Researcher: The target is UPF0225 protein Slit_2346 from Pseudomonadota: MKNQVTLCPCGSKKSFSACCAAYLDGSQIAATAEALMRSRYTAYAMLREDYLLATWHASARPASLGLAEDVPTKWLGLEVKRCEQQDADHAIVEFVARYKVGGRAYRLHEVSRFVRETGQWFYLDGDVG

The starting nanobody, numbered sequentially along its chain, is: EVQLLESGGGLVQPGGSLRLSCAASGRTLSDFYIGWFRQAPGKGREFVATINRSGRKAYYGDSVKGRFTISRDNSKNTAYLQMNSLRAEDTAVYYCAATPLFTFNWFKDKYYDYWGQGTQVTVSS

Predicted structure:
């Protein structure tokens, strides 16, 4: 009986252990851009900078993010609006993420682009709408 | 909402220095990532620098690394851009920008919600 499971931050309605945990610990590689996007959201929520950098396409990857050194962001939820595979190696994920900073709630609406290289999906960039 | 006002621009010789200020009102800057962008005539807006909310992590555009330093003083509700070793190609209108938004690409201008009116920097002999 699992009445007290921790739900995955990504909003899949699965427990963290049955959802993003395997991606974050490296035992499984995201097979779709949506899975990667959800796992990256969870990584932001859990301050897993290593996962974010490893799944960022090298052409756009920052050297570091400084997540643990910054003022905390409280992530409130993720809603994936659509996913579109444009070809075998390119996809987009449109989402809305909600978060709180300084007691004030905010909303990020982004269409994120993903590219697949050598069988792995990477985050490239996005457009904020 | 926050209002941003840049100051400190002007005319300077090549090799010189200027310090730009970005004073905020309406809300404290401590909740915001702060960025500096610049726009030369006929060009698009170019990322210059950004600093995280705590002030402990800064990122720079390749063309200014080693010459410019972004900083913030949250007690004065002000951010700064120290520009050293200025060159003719640094001539532009410099804009301060702010966002509370945690973004995946903070070096892009479309991720910043609030903008100042800009201050002119001219580097000329």
């Amino acid at each position: 009986m699992k009445n007290q499971v921790t739900l995955c931050p990504c909003g899949s309605k699965k427990s963290f252990s049955a959802c993003c945990a395997a991606y974050l610990d490296g035992s499984q590689i995201a097979a779709t851009a949506e899975a990667l996007m959800r796992s990256r959201y969870t990584a932001y929520a859990m301050l897993r900078e290593d996962y974010l950098l490893a799944t960022w396409h090298a052409s756009a990857r920052p050297a570091s993010l400084g997540l643990a050194e910054d003022v905390p962001t409280k992530w409130l939820g993720l809603e994936v609006k659509r996913c579109e595979q444009q070809d075998a190696d390119h996809a987009i994920v449109e989402f809305v993420a909600r978060y709180k900073v300084g007691g004030r709630a905010y909303r990020l609406h982004e269409v994120s682009r993903f590219v697949r290289e050598t069988g792995q999906w990477f985050y490239l960039d996005g457009d904020v709408g | 909402e926050v209002q941003l006002l840049e100051s400190g621009g002007g005319l300077v010789q090549p090799g010189g220095s200027l310090r730009l200020s970005c004073a905020a009102s309406g809300r404290t800057l401590s909740d915001f990532y702060i960025g500096w962008f610049r726009q030369a005539p006929g060009k698009g807006r170019e990322f210059v620098a950004t600093i995280n909310r705590s002030g402990r992590k800064a990122y720079y555009g390749d063309s200014v690394k080693g010459r410019f330093t972004i900083s913030r003083d949250n007690s004065k509700n002000t951010a700064y851009l120290q520009m050293n070793s200025l060159r003719a190609e640094d001539t532009a209108v410099y804009y301060c920008a702010a966002t509370p938004l945690f973004t995946f690409n903070w070096f892009k201008d479309k991720y910043y919600d609030y903008w100042g009116q800009g201050t002119q920097v001219t580097v000329s002999s």

Modeller: Every structure and binding outcome here is a prediction, with no measurement behind it.

Researcher: Does F102V in CDR3 leave the binder's affinity intact?

Modeller: Predicted affinity actually increases, so this becomes the current lead. Phe102 only grazes target Tyr44, and valine has no stable partner. Binder Lys108 gains a hydrogen bond to the target's Gly126 backbone, but other contacts go, so the cause is unclear.

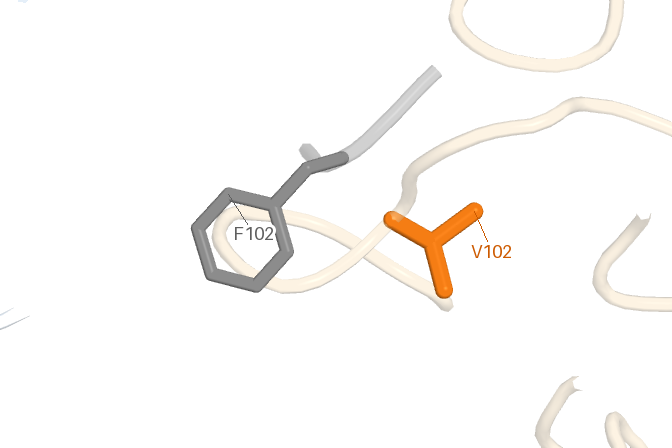
F102V, with the old binder overlaid on the new pose: old side chain gray, new orange, and no target residue (otherwise blue) near enough to draw. Here and below, any dashes link polar atoms that lie close in one sampled model; the description keeps to bonds found in a majority of the models.

Researcher: Does R53M in CDR2 cost us any binding?

Modeller: Yes, predicted binding falls, so Arg53 stays. Methionine still lies against target Asp70 and Val71, but loses arginine's salt bridge to Asp70 and hydrogen bonds to Thr73 and the Val71 backbone. This patch appears to need a charged hydrogen-bond donor.

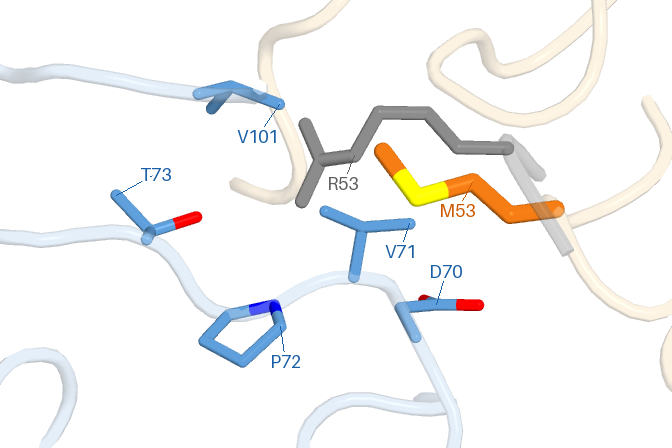
R53M with target Asp70, Val71, Thr73 and Val101.

Researcher: Does the nanobody bind better with P100V in CDR3?

Modeller: No, worse in the prediction. Proline rests against target Tyr99 and Tyr106. Valine keeps the Tyr106 contact but trades the Tyr99 packing for a backbone hydrogen bond, which may not repay the loss of proline's rigid ring.

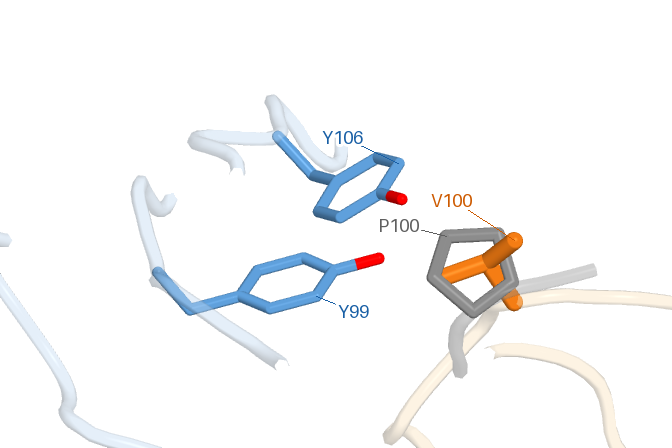
P100V with target Tyr99 and Tyr106.

Researcher: What is your best estimate: does N105I in CDR3 strengthen, weaken or preserve binding?

Modeller: It weakens it, by this estimate. Asparagine hydrogen-bonds to target Tyr123, whereas isoleucine has no polar side-chain group and only brushes target Trp56. The missing bond probably explains the drop.

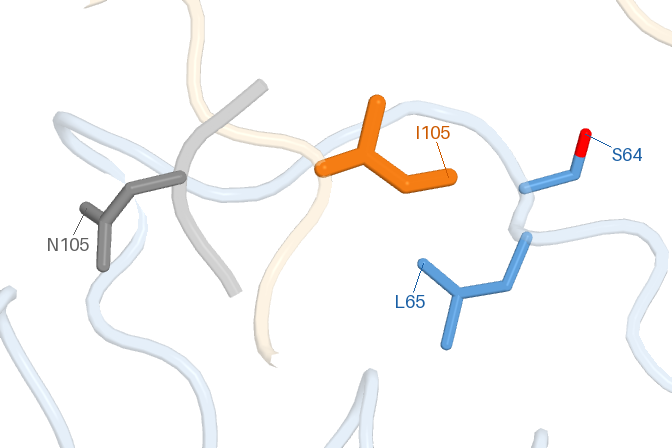
N105I, with the old binder overlaid on the new pose, beside target Ser64 and Leu65.

Researcher: Does affinity survive P100M?

Modeller: No, predicted affinity drops sharply. Like valine, methionine touches target Tyr106 and replaces packing against Tyr99 with a backbone hydrogen bond. The neighbouring binder residue, Leu101, also leaves target Trp75, suggesting that the loop settles differently.

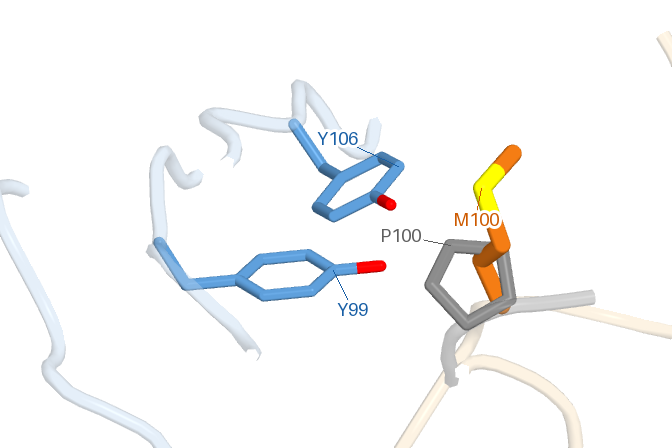
P100M with target Tyr99 and Tyr106.

Researcher: Is there a binding cost to F104I in CDR3?

Modeller: Yes, modelled binding is weaker. Phenylalanine lies against target Tyr44, Phe95 and Leu108. Isoleucine keeps Tyr44 but otherwise meets Glu110 and Tyr123, more polar partners that may suit it less.

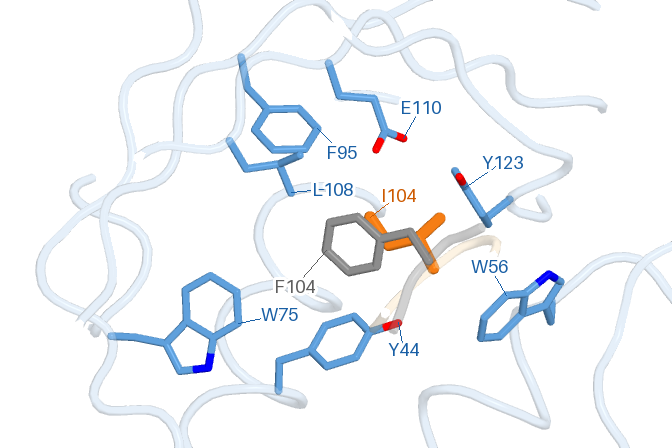
F104I with target Tyr44, Phe95, Leu108, Glu110 and Tyr123.

Researcher: Is binding better with F104L?

Modeller: No, it is predicted to be worse. Of phenylalanine's three target partners, leucine keeps only Leu108. It seems to bring bulk with little packing in return.

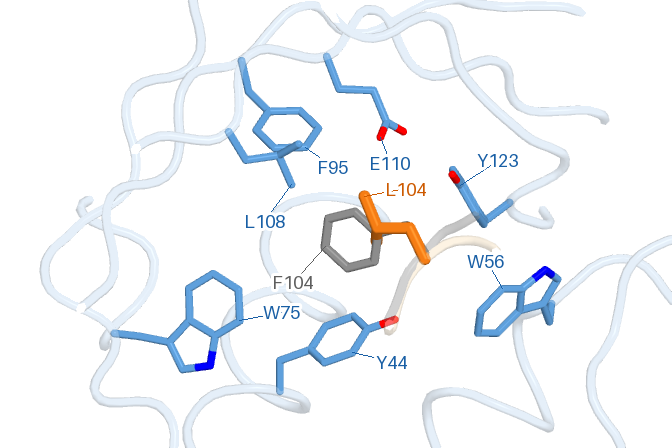
F104L with target Tyr44, Phe95 and Leu108.

Researcher: Would you expect S54K in CDR2 to strengthen, weaken or preserve binding?

Modeller: The prediction is that it weakens it. Lysine keeps the contacts with target Asp70 and reaches Val71, but loses serine's hydrogen bond to the Glu69 backbone. Despite the nearby acids, a short donor apparently fits better than a long, positive one.

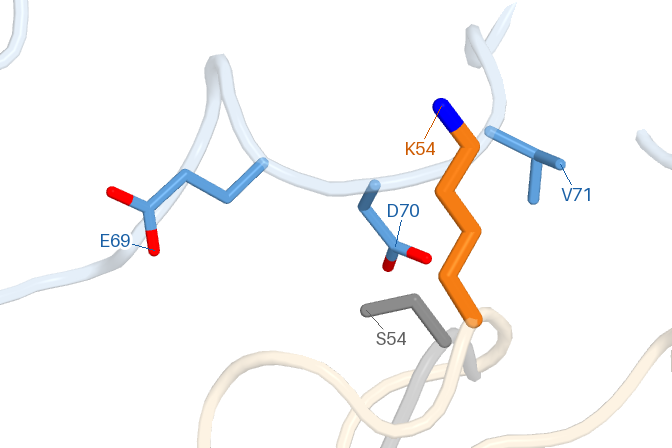
S54K with target Glu69, Asp70 and Val71.

Researcher: Does P100I leave affinity intact?

Modeller: No, computed affinity falls steeply, and the current lead still carries only F102V. Isoleucine retains target Tyr99 and Tyr106 and adds Val101, yet binder Asn105 loses its bond to target Tyr123. Since local packing survives, I infer that proline matters for loop shape.

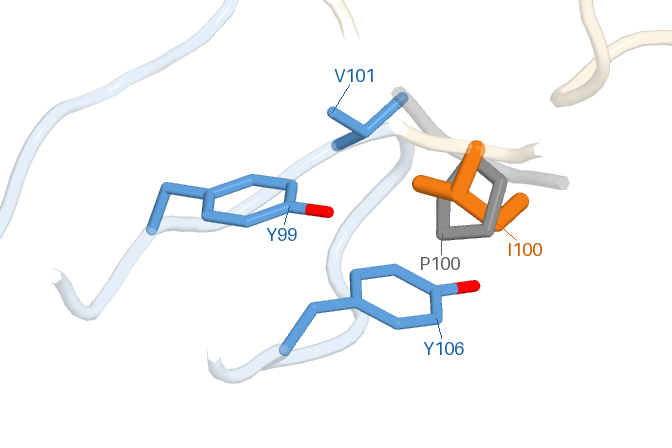
P100I with target Tyr99, Val101 and Tyr106.

Researcher: Does F104G cost us anything?

Modeller: No, it gains predicted binding and joins F102V in the current lead. Glycine gives up the ring's packing and only skims target Trp56 and Leu65. Meanwhile, binder Leu101 gains contact with target Thr73, and binder Thr103 with target Trp75. Removing the side chain may let the loop settle in a way that isoleucine and leucine cannot.

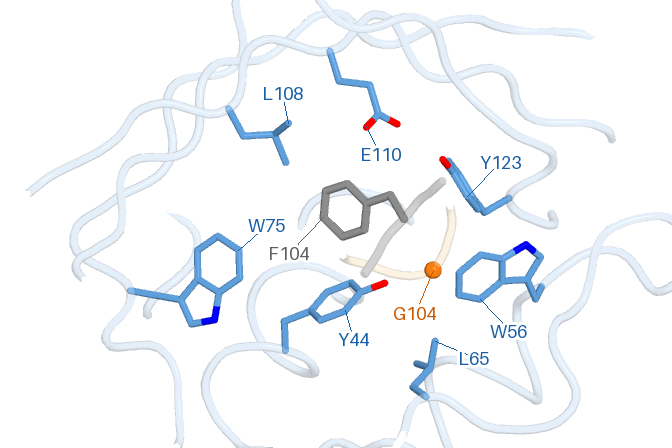
F104G with target Tyr44, Trp56, Leu65, Trp75 and Leu108.

Researcher: Does the nanobody bind better with Y111S in CDR3?

Modeller: Yes, better as modelled, and the current lead takes this substitution too. Tyrosine hydrogen-bonds to target Glu110 and the Gly126 backbone and leans on Val128, which serine scarcely reaches. Those losses cannot explain a gain, though new packing elsewhere, such as binder Asn105 against target Asp125, may contribute.

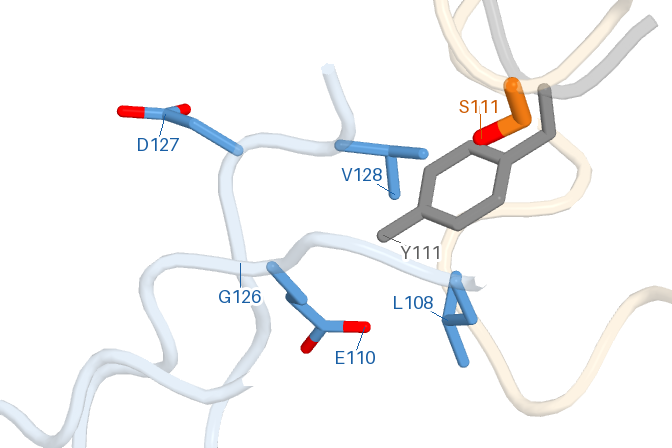
Y111S with target Glu110, Gly126 and Val128.

Researcher: What is your estimate for N52L in CDR2: stronger, weaker or preserved binding?

Modeller: Weaker, by this estimate. Asparagine touches target Asp70, and leucine adds Gly66 and Glu69. A hydrophobic group against two acids may be unfavorable, and binder Asn105 also loses its packing against target Asp125 and Gly126.

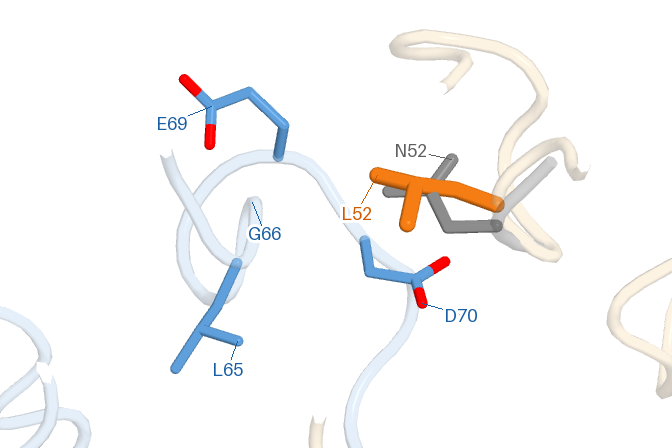
N52L with target Gly66, Glu69 and Asp70.

Researcher: Is affinity intact after Y59W in CDR2?

Modeller: No, predicted affinity drops. Tyrosine makes only glancing contact with target Pro62, Ser64 and Leu65. Tryptophan bonds to the Ser64 backbone and presses against Leu65, while binder Lys57 loses its own Leu65 contact. That exchange does not clearly explain the decline.

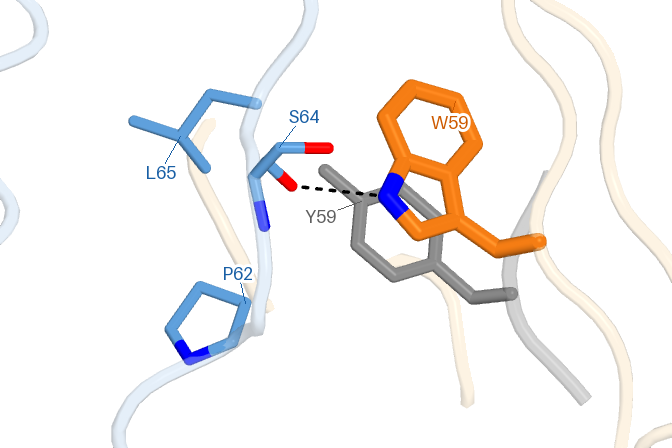
Y59W with target Pro62, Ser64 and Leu65.

Researcher: Does P100M cost binding in the current lead, now that it has Gly104 and Ser111?

Modeller: Yes, the predicted loss is large. As in the earlier round, methionine swaps packing against target Tyr99 for a backbone hydrogen bond. Here the pose shifts, and binder Arg27 and Asp31 lose their packing against target Arg104 and Val101, respectively. This again suggests a structural role for proline.

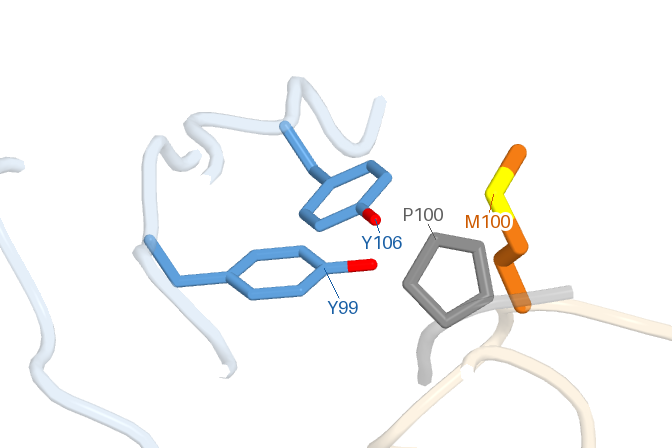
P100M with target Tyr99 and Tyr106.

Researcher: Does L101I in CDR3 improve binding?

Modeller: No, predicted binding is about the same, so Leu101 stays. Both isomers sit against target Trp75 and Tyr99, and isoleucine adds Thr73. This aromatic surface seems to accept either hydrophobic shape.

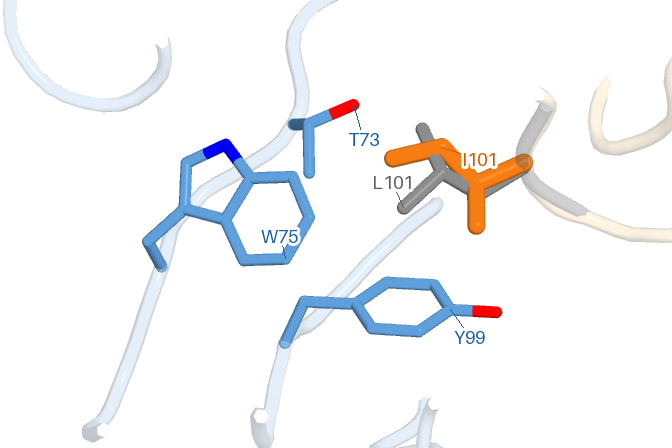
L101I with target Thr73, Trp75 and Tyr99.

Researcher: By your estimate, does D31L in CDR1 strengthen, weaken or preserve binding?

Modeller: It preserves predicted binding and is not carried forward. Leucine keeps aspartate's contact with target Val101 and adds Gly102, so the charge appears dispensable.

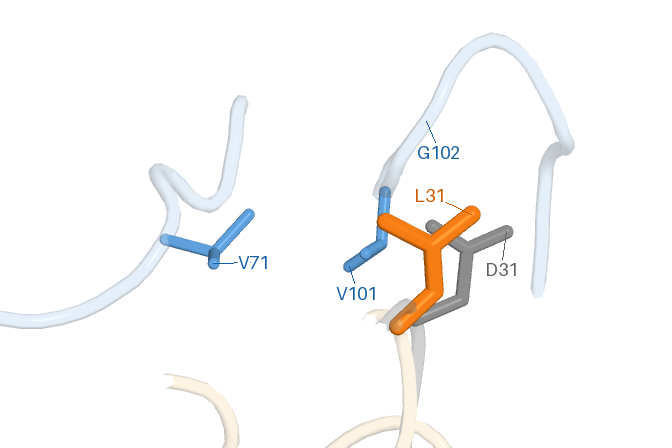
D31L with target Val71, Val101 and Gly102.

Researcher: Does K57A in CDR2 leave affinity intact?

Modeller: Yes, computed affinity holds, and the current lead is unchanged. Alanine loses lysine's hydrogen bond to target Ser64 but still touches Leu65. A new bond from binder Asn52 to the target's Leu65 backbone may compensate.

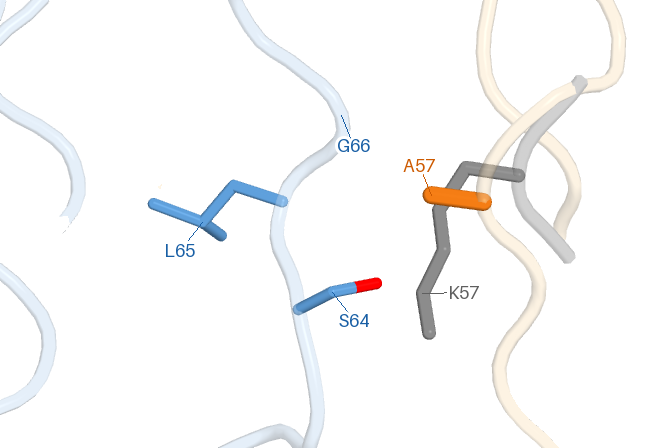
K57A with target Ser64, Leu65 and Gly66.

Researcher: Which design comes out best overall?

Modeller: The one carrying F102V, F104G and Y111S, predicted to be far better than the start, with a confidently modelled interface: EVQLLESGGGLVQPGGSLRLSCAASGRTLSDFYIGWFRQAPGKGREFVATINRSGRKAYYGDSVKGRFTISRDNSKNTAYLQMNSLRAEDTAVYYCAATPLVTGNWFKDKSYDYWGQGTQVTVSS

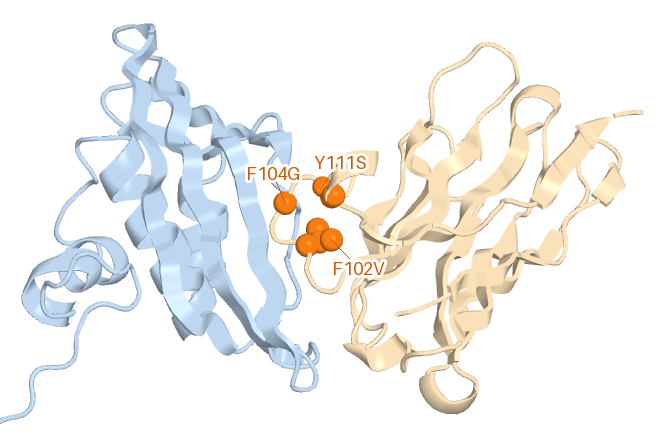
The final complex, with the target pale blue, the binder pale orange and side chains that differ from the start as orange spheres.

Researcher: So what does this target want from a binder?

Modeller: The predictions favor polar partners around target Glu69 and Asp70. Binder Arg53 supplies a salt bridge and hydrogen bonds, Ser54 a short hydrogen-bond donor, and Asn52 a small polar contact. Against target Trp75, Tyr99 and Tyr106, they favor proline at binder position 100, followed by leucine or isoleucine. Binder Asn105 provides the hydrogen bond to target Tyr123.

They also favor smaller CDR3 residues at three places: valine at 102, glycine at 104 and serine at 111. Their neighbours carry the contacts, with binder Thr103 on target Tyr44 and Trp75, binder Trp106 on target Trp56 and Pro62, and binder Lys108 pairing with target Asp125 and Asp127, though no substitution tests those three. Binder positions 31 and 57 each tolerate the one change tried.

Above all, the predictions argue against replacing Pro100. They also disfavor the hydrophobic replacements at 52, 53 and 105, lysine at 54, tryptophan at 59, and leucine or isoleucine at 104. Extra contacts alone are a poor guide to predicted binding here, apparently because the fit of the whole loop matters more.